# Fitting a nanobody to a DUF6429 protein

A phenylalanine in a surface loop, surrounded by four binder side chains, is the landmark of this site on a DUF6429 domain-containing protein from Bacillota. The binder is a nanobody (VHH). All structures and binding changes here come from a computational model that evaluates predicted interfaces, and none is measured.

Target sequence: MSNNMTVEQAIKELTLLLLYLTSWEEDEPFGKFHRSWKGYDFDVLNELTDENLITGSHKAKSVYLTEQGVEKAKELVEKYLGRNK

Starting nanobody: QWQLVESGGGLVQAGGSLRLSCTASGFIDDGVIVGWYRQTAGNEREWVAFIIGKDWTNYADSVKGRFTISRDNAKNTVYLQMNSLKPEDTAVYYCAAYDPDSGVLSWGQGTPVTVSS

Backbone model:
Amino acid sequence: MSNNMTVEQAIKELTLLLLYLTSWEEDEPFGKFHRSWKGYDFDVLNELTDENLITGSHKAKSVYLTEQGVEKAKELVEKYLGRNK
Amino acid sequence: QWQLVESGGGLVQAGGSLRLSCTASGFIDDGVIVGWYRQTAGNEREWVAFIIGKDWTNYADSVKGRFTISRDNAKNTVYLQMNSLKPEDTAVYYCAAYDPDSGVLSWGQGTPVTVSS
């Protein structure tokens, strides 16, 4: 089978989707941002950070979704929650 | 809280460049948003640029392509490189640091920048 997604890649993809679906926007001093709570495997969060999809300090309770992270997450919304079924 | 000290302001001719520095009294980790505001006489402070983490940056439309924000964690310092300066960039520039977890916002005292024609 070509282009099989590993369980690890699937967990990462679904984690980003969950971060987005449970995110909130609120006004902060520098603008509106998508923030989400850290409720997921830290190794996966680190991978998403390394890919510039989320950002935040190691010690923070929440993360920000970057513009790239929000764009990718919107693709995942269509993939998992789209009308194709 | 941080005590923030700006430096690098001054008088410059239009088309010139300045580099502003913001040095914090304590360590600013990657989860803290650091950025710059500016204020002209009789107006509210306006947002200019910010950095989150190592390299997630954003800019006001009026400075995009001319200004660059960066950080040097070894020096506990954030920079604003201002190129192609225009008279309308004349303002007092304020460094600010925001911790989204605690809601704490710290300001510097400001550094004046004057761009002459």
């Amino acid at each position: 089978m070509s282009n099989n997604m590993t369980v690890e890649q699937a967990i990462k993809e679904l984690t980003l989707l969950l971060l987005y679906l449970t995110s909130w926007e609120e006004d902060e001093p520098f603008g509106k941002f998508h923030r989400s709570w850290k409720g997921y495997d830290f190794d996966v969060l680190n991978e998403l950070t390394d890919e510039n999809l989320i950002t935040g300090s190691h010690k923070a309770k929440s993360v920000y979704l970057t513009e790239q992270g929000v764009e990718k997450a919107k693709e995942l919304v269509e993939k998992y929650l789209g009308r194709n079924k | 809280q941080w005590q923030l000290v700006e430096s690098g302001g001054g008088l410059v001719q239009a088309g010139g460049s300045l580099r502003l520095s913001c040095t914090a009294s304590g360590f600013i980790d990657d989860g803290v948003i650091v950025g710059w505001y500016r204020q002209t006489a009789g107006n509210e402070r306006e947002w200019v640029a910010f950095i989150i983490g190592k390299d997630w940056t954003n800019y006001a439309d009026s400075v995009k392509g001319r200004f660059t924000i960066s950080r040097d964690n070894a020096k506990n310092t954030v920079y604003l490189q201002m190129n192609s300066l225009k008279p309308e960039d004349t303002a007092v520039y304020y460094c600010a640091a925001y911790d989204p977890d605690s809601g704490v916002l710290s300001w510097g005292q400001g550094t004046p920048v004057t761009v002459s024609s």

Numbering is sequential along each chain rather than by an antibody scheme. Residues are the binder's unless identified as the target's. Each variant is made from the working design, the best so far, which is initially the starting nanobody.

## The aromatic patch and its rim

Q: Asp29 in CDR1 touches target Ser57, and Phe50 in CDR2 lies against target Phe30 and Phe33. In CDR3, Asp101 forms a salt bridge with target Arg35 and contacts target Ala60, Lys61 and Ser62, while Leu105 meets target Pro29. Which is predicted to bind more strongly, the working design or a variant with Asp29→Ser, Phe50→Val, Asp101→His and Leu105→Ile?

A: The working design is predicted to be stronger. The variant cannot be placed reliably on the target. Losing an aromatic ring and a salt bridge may matter, but the four effects cannot be separated.

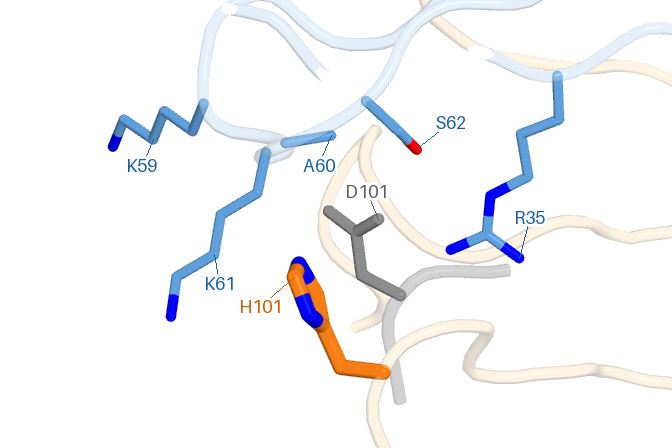
Asp101→His, with the old side chain gray, the new one orange, and target Arg35, Lys59, Ala60, Lys61 and Ser62 blue. In every panel, a dashed line is a polar contact in that particular model; some don't hold up in repeat predictions, and the text doesn't count them.

Q: Val34 in CDR1 only grazes target Phe30. If Val34→Glu were the sole difference, would predicted binding stay the same?

A: No, it is expected to decrease, and no dependable binding arrangement emerges. Since valine makes so little contact, the charge may instead disturb the nanobody's own packing.

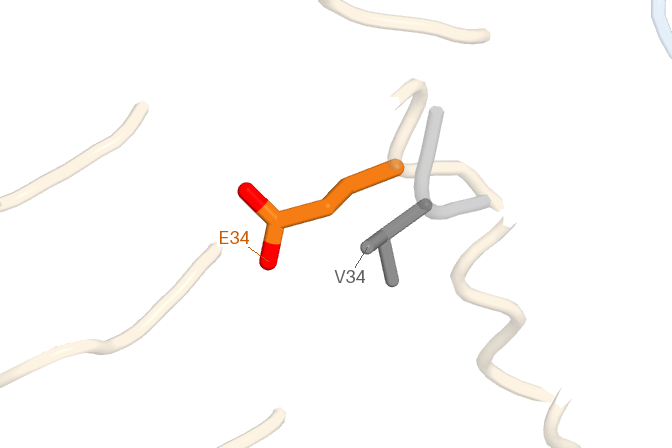
Val34→Glu, with no target residue near enough to be drawn.

Q: Val34→Thr changes that same position, and Ile52→Asn replaces a CDR2 side chain resting on target Phe33, Thr55 and Tyr64. A colleague expects poorer binding from the pair. Does the prediction agree?

A: No, predicted binding is far stronger, and this becomes the working design. Thr34 still only brushes target Phe30, while Asn52 trades its packing for a hydrogen bond to target Thr55. Trp56 loses contact with target Leu65, and Asp101 loses its salt bridge. A polar partner may suit the target threonine's hydroxyl, though neither substitution can take the credit alone.

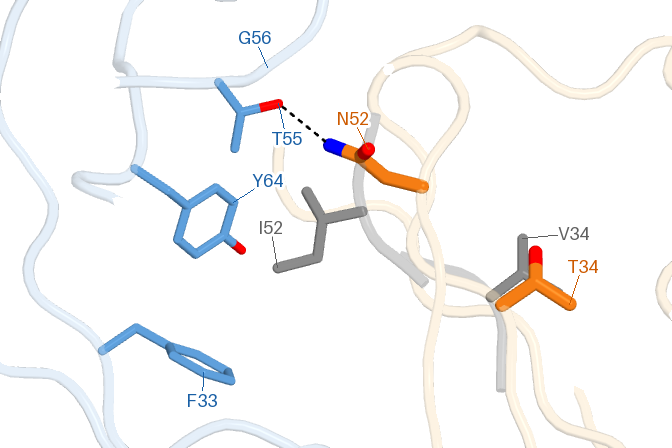
Ile52→Asn and Val34→Thr, with target Phe33, Thr55, Gly56 and Tyr64.

## CDR3 and the neighbouring loops

Q: Tyr98 in CDR3 lies across target Glu28, Pro29 and Phe30. How does Tyr98→Lys rank against the working design?

A: The working design is predicted to bind far more strongly. Lysine keeps contact with target Glu28, forms a salt bridge with target Glu26 and hydrogen-bonds to target Tyr64, but approaches the similarly charged target Arg35. The binder shifts, losing hydrogen bonds from Tyr37 and Asn52. Repulsion and lost ring packing probably outweigh the new contacts.

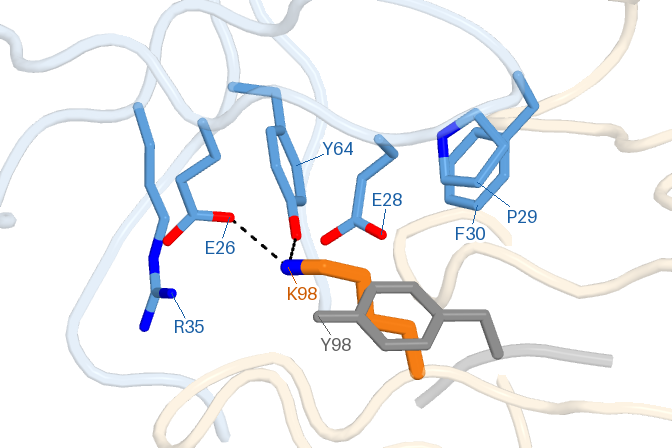
Tyr98→Lys, with target Glu26, Glu28, Pro29, Phe30, Arg35 and Tyr64.

Q: In CDR2, Lys54 hydrogen-bonds to the backbone of target Gly56, and Trp56 covers target Phe33, Thr55, Tyr64 and Thr66. In CDR3, Pro100 touches target Tyr64 and Leu105 touches target Pro29. Would Lys54→Asn, Trp56→Ile, Pro100→Asp and Leu105→Phe leave predicted binding unchanged?

A: No, it is expected to fall sharply. The modelled complex is too uncertain to yield contacts. Removing the broad tryptophan ring is one plausible cause among several.

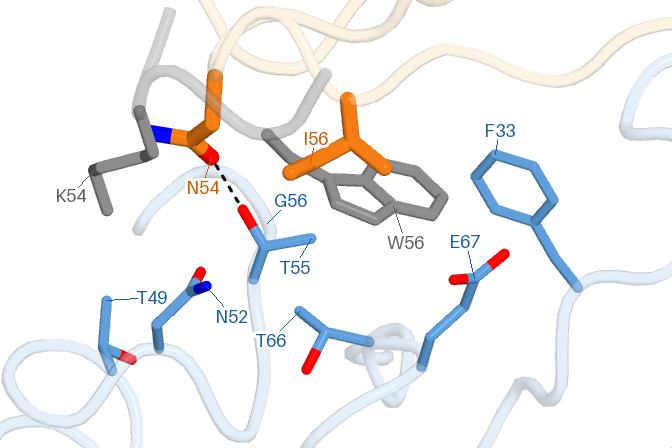
Trp56→Ile and Lys54→Asn, with target residues including Phe33, Thr55, Gly56 and Thr66.

Q: Asp101 now rests against target Ala60. Is a colleague justified in expecting Asp101→Glu to weaken binding?

A: No, predicted binding improves, and Glu101 joins the working design. It keeps the negative charge, adds a methylene group and still touches target Ala60. The contacts do not explain the gain.

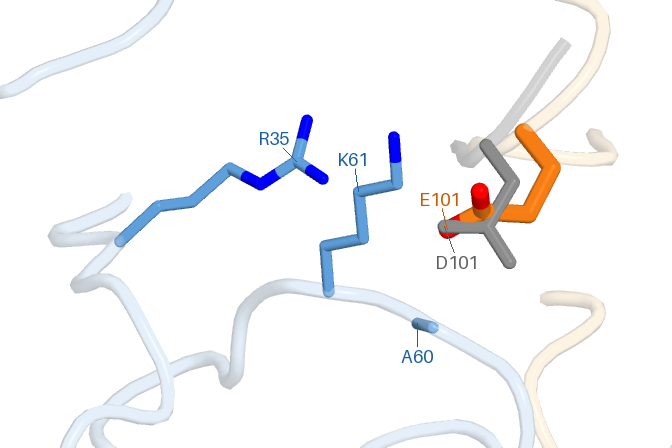
Asp101→Glu, with target Arg35, Ala60 and Lys61.

Q: Ile33 in CDR1 contacts target Phe30 and Tyr64, Asn52 bonds to target Thr55, Asn58 in CDR2 skims target Glu67, and Pro100 meets target Tyr64. Which ranks higher, the working design or a variant with Ile33→Ser, Asn52→Gln, Asn58→Lys and Pro100→Met?

A: The prediction favors the working design by a wide margin. Lys58 gains a salt bridge to target Glu67, and Met100 reaches more of the target, including its Arg35 and Val63. However, Ser33 does not reach target Tyr64, and positions 52 and 54 lose their hydrogen bonds. The added contacts seem a poor exchange for those lost.

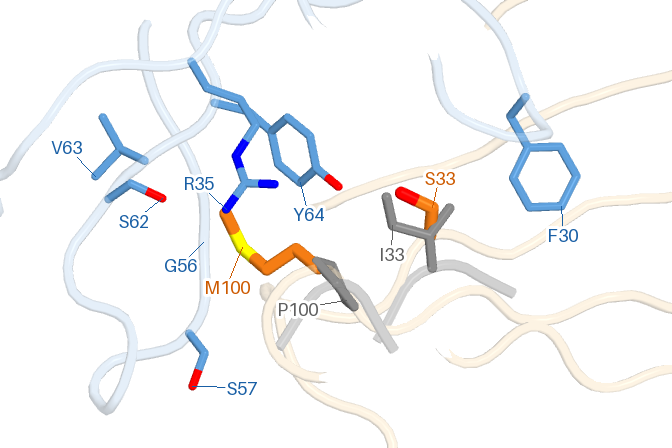
Pro100→Met and Ile33→Ser, with target residues including Phe30, Arg35, Val63 and Tyr64.

## Around the target's Thr55 loop

Q: Lys54 bonds to the backbone of target Gly56, and Asn58 hardly reaches target Glu67. Ile28 in CDR1 and Asp55 in CDR2 have no lasting target contact. With Ile28→Leu, Lys54→Gln, Asp55→Gly and Asn58→Gly, would predicted binding remain the same?

A: No, it is expected to increase, and all four substitutions enter the working design. Gln54 keeps the backbone bond and adds a hydrogen bond to target Thr55, while the other three make no persistent contact. An amide can both donate and accept hydrogen bonds, which may suit this loop, but the glycines could also help CDR2 settle.

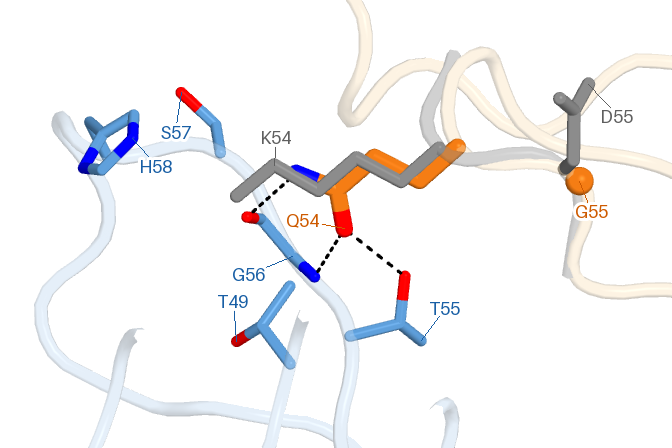
Lys54→Gln and Asp55→Gly, with target Thr49, Thr55, Gly56, Ser57 and His58.

Q: Gln54 holds target Thr55 and Gly56, Trp56 spans target Phe33, Thr55, Tyr64 and Thr66, and neither Leu28 nor CDR3's Ser102 has a regular target partner. A colleague predicts poorer binding with Leu28→Ile, Gln54→Lys, Trp56→Phe and Ser102→Asp. Does the model agree?

A: Yes, computed binding is far weaker. Lys54 touches target Thr49 and makes neither hydrogen bond. Phe56 keeps tryptophan's partners, and Ile28 and Asp102 remain unengaged. The lost bonds and the smaller ring are both plausible contributors.

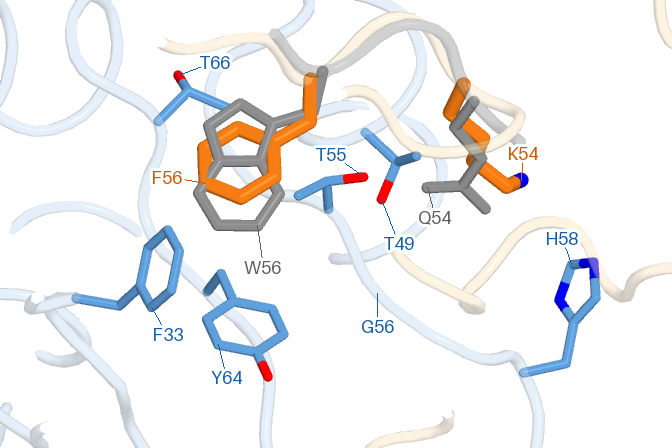
Trp56→Phe and Gln54→Lys, with target residues including Phe33, Thr49, Thr55, Gly56 and Tyr64.

Q: Gly31 in CDR1 just brushes target Ser57, and Gln54 bonds to target Thr55 and Gly56. Where does Gly31→Gln with Gln54→His rank against the working design?

A: The working design is modelled as the stronger binder. Gln31 gains a hydrogen bond to target Ser57 as Asp29 loses its own. His54 keeps the bond to target Gly56 but not to target Thr55. The likely balance is one bond exchanged and another forfeited.

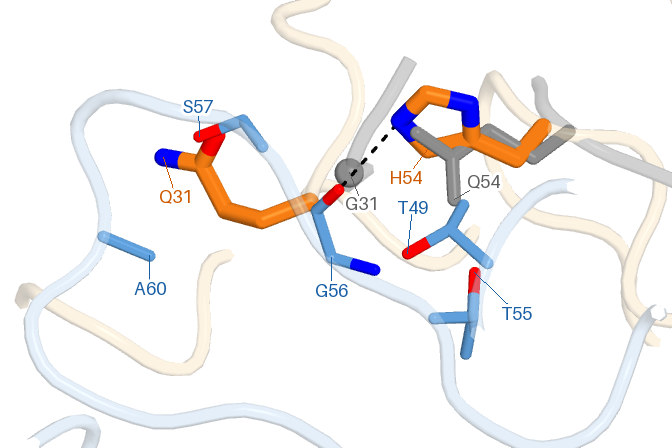
Gln54→His and Gly31→Gln, with target Thr49, Thr55, Gly56, Ser57 and Ala60.

## The surface around target Tyr64

Q: Gly31 grazes target Ser57, Ile33 meets target Phe30 and Tyr64, Pro100 shares that tyrosine, and Glu101 touches target Ala60. Would predicted binding hold steady with Gly31→Pro, Ile33→Thr, Pro100→Arg and Glu101→Gln?

A: No, a large decrease is predicted. Pro31 adds no contact, Thr33 keeps only target Phe30, and Gln101 has no settled partner. Arg100 lies against target Arg35, bringing two positive charges together. Repulsion and reduced packing around target Tyr64 probably both contribute.

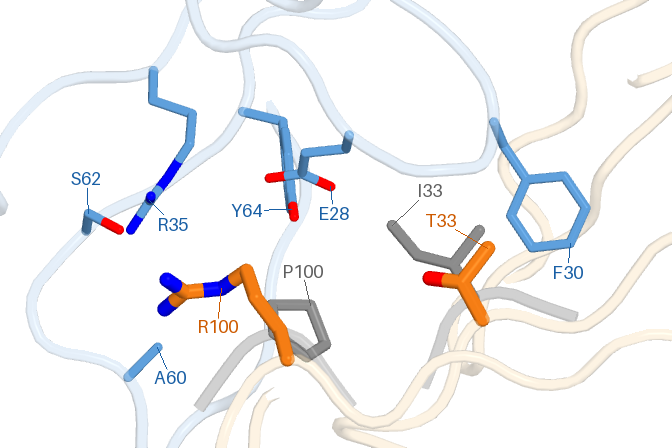
Pro100→Arg and Ile33→Thr, with target residues including Phe30, Arg35 and Tyr64.

Q: Trp56 spreads over target Phe33, Thr55, Tyr64 and Thr66. A colleague expects Trp56→Leu alone to weaken binding. Is that borne out?

A: Yes, predicted binding is much weaker. Leucine retains only target Thr55. This single substitution suggests that hydrophobicity is not enough here: the position needs a broad, flat surface to reach both target rings.

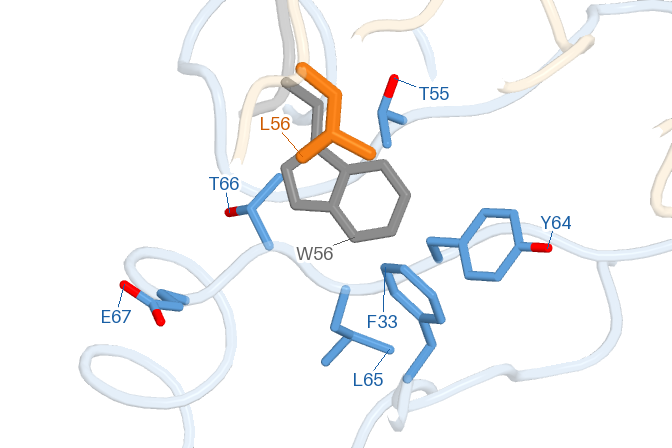
Trp56→Leu, with target Phe33, Thr55, Tyr64, Leu65, Thr66 and Glu67.

Q: Ile33 sits against target Phe30 and Tyr64, and Asn52 hydrogen-bonds to target Thr55. Which is favored, the working design or the variant with Ile33→Leu and Asn52→Gln?

A: The working design has the stronger predicted binding. Both new residues keep those contacts, and Gln52 also reaches target Tyr64. Yet Gln54 loses both hydrogen bonds, and Asp29 loses its bond to target Ser57. Small changes in branching and length appear able to unsettle neighbouring residues.

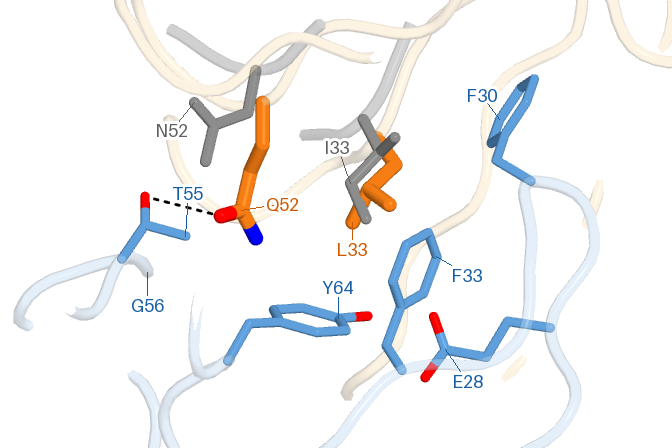
Ile33→Leu and Asn52→Gln, with target residues including Phe30, Thr55, Gly56 and Tyr64.

## Across the three CDRs

Q: Thr34 skims target Phe30, Gln54 bonds to target Thr55 and Gly56, Trp56 covers the patch around target Phe33 and Tyr64, and Glu101 meets target Ala60. If Thr34→Val, Gln54→Lys, Trp56→Phe and Glu101→Asp were the only differences, would predicted binding be the same?

A: No, it is computed to drop steeply. Val34, Phe56 and Asp101 keep their predecessors' partners, while Lys54 makes only glancing contacts. Its missing hydrogen bonds probably matter, as may reversing the favorable substitution at 101.

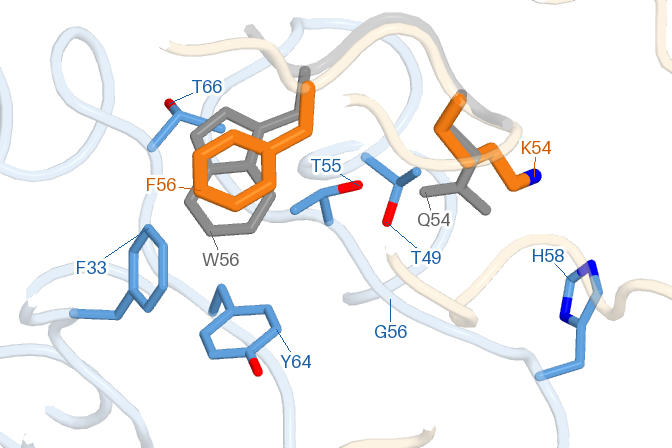
Trp56→Phe and Gln54→Lys, with target residues including Phe33, Thr55, Gly56, His58 and Tyr64.

Q: Asp29 hydrogen-bonds to target Ser57. A colleague expects Asp29→Gln to bind more poorly. What does the prediction say?

A: Predicted binding is comparable, and the working design keeps Asp29. Gln29 has no stable contact with the target, which suggests that this hydrogen bond contributes little. Its loss in earlier variants is therefore unlikely to explain their outcomes.

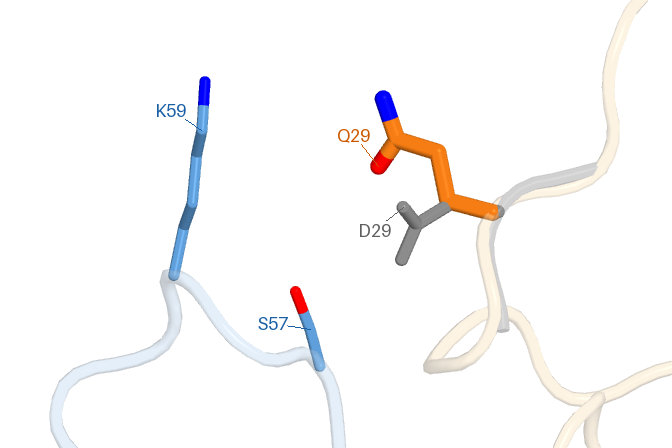
Asp29→Gln, with target Ser57 and Lys59.

Q: Gln54 bonds to target Thr55 and Gly56, Gly55 has no regular partner, Trp56 covers target Phe33, Thr55, Tyr64 and Thr66, and Glu101 touches target Ala60. How does a variant with Gln54→Lys, Gly55→Asp, Trp56→Phe and Glu101→Asp rank?

A: The working design is predicted to bind more strongly. Lys54 again lacks the hydrogen bonds, Phe56 loses target Tyr64, and contacts at 55 and 101 are unchanged. The decline is smaller than in the other variants pairing Lys54 with Phe56, a difference the contacts leave unexplained.

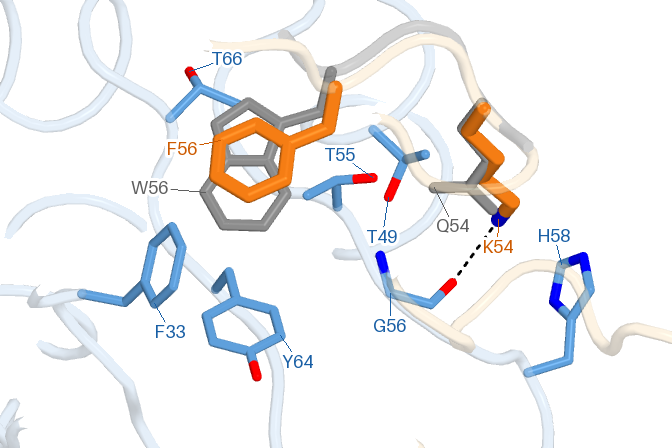
Trp56→Phe and Gln54→Lys, with target residues including Phe33, Thr55, Gly56, Tyr64 and Thr66.

Q: Ile33 contacts target Phe30 and Tyr64, while Tyr98 rests on target Glu28 and Pro29. Would Ile33→Glu with Tyr98→Leu leave predicted binding as it is?

A: No, it is expected to decrease greatly. Glu33 keeps both partners and hydrogen-bonds to target Tyr64, while Leu98 trades tyrosine's partners for target Phe30. Gln54 loses its bond to target Thr55, and Pro100 leaves target Tyr64. Placing a charge among aromatic rings and removing Tyr98's ring probably cost more than the new contacts return.

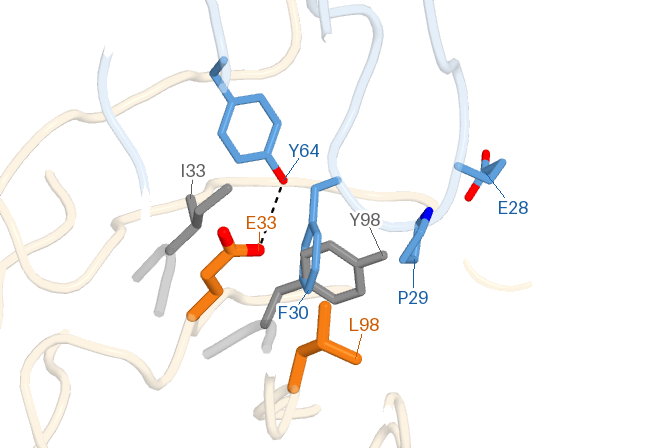
Ile33→Glu and Tyr98→Leu, with target Glu28, Pro29, Phe30 and Tyr64.

Q: Thr34 brushes target Phe30, Phe50 presses against target Phe30 and Phe33, Gln54 bonds to target Thr55 and Gly56, and Glu101 meets target Ala60. A colleague expects weaker binding from Thr34→Ile, Phe50→Ile, Gln54→Thr and Glu101→Tyr. Does the model concur?

A: Yes, predicted binding is far poorer. Ile50 keeps both phenylalanines, but Ile34 has no lasting contact, Thr54 bonds only to target Thr55, and Tyr101 moves to target Lys59. Tyr98 also loses target Glu28. Threonine may be too short to make both of glutamine's bonds, though any of the four substitutions could contribute.

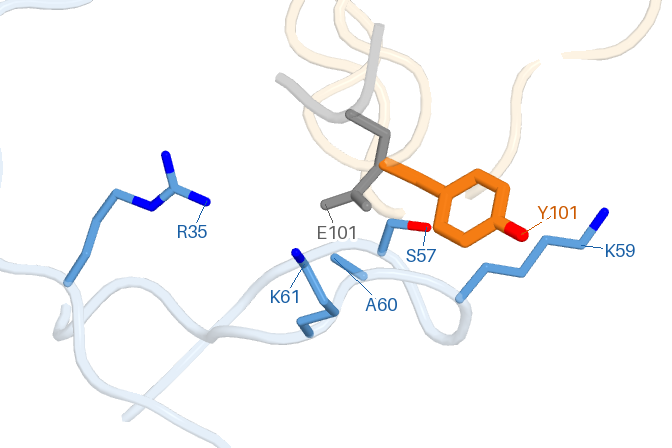
Glu101→Tyr, with target Arg35, Ser57, Lys59, Ala60 and Lys61.

## The whole interface

The best design overall carries Ile28→Leu, Val34→Thr, Ile52→Asn, Lys54→Gln, Asp55→Gly, Asn58→Gly and Asp101→Glu. It is predicted to bind far better than the starting nanobody, and its interface is modelled with confidence.

Final nanobody: QWQLVESGGGLVQAGGSLRLSCTASGFLDDGVITGWYRQTAGNEREWVAFINGQGWTGYADSVKGRFTISRDNAKNTVYLQMNSLKPEDTAVYYCAAYDPESGVLSWGQGTPVTVSS

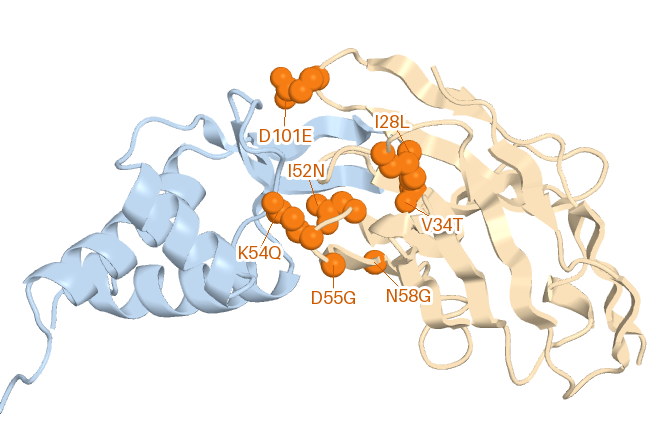
The whole final complex, with the target pale blue, the binder pale orange and side chains that differ from the start as orange spheres.

The predictions favor nonpolar cover for the target's Phe30, Phe33 and Tyr64. Ile33, Phe50 and the framework residues Tyr37 and Trp47 surround the first ring, while Trp56 spans the other two and Pro100 adds contact with the tyrosine. Tyr98 and Leu105 cover target Pro29. The clearest evidence, from single substitutions, supports large aromatic side chains at 56 and 98.

Beside this patch, the predictions favor amides of matching reach: Asn52 for target Thr55, and Gln54 for target Thr55 and the backbone of target Gly56. Both preferences are inferred from combined substitutions. Glutamate is favored over aspartate at 101, whereas position 29 tolerates glutamine.

The predictions argue against positive charge at 98 or 100 near target Arg35, negative charge at 34, and a smaller side chain at 56. Less directly, they disfavor polar residues at 33. They also discourage adding salt bridges or other contacts at the expense of the aromatic packing and the CDR2 hydrogen bonds.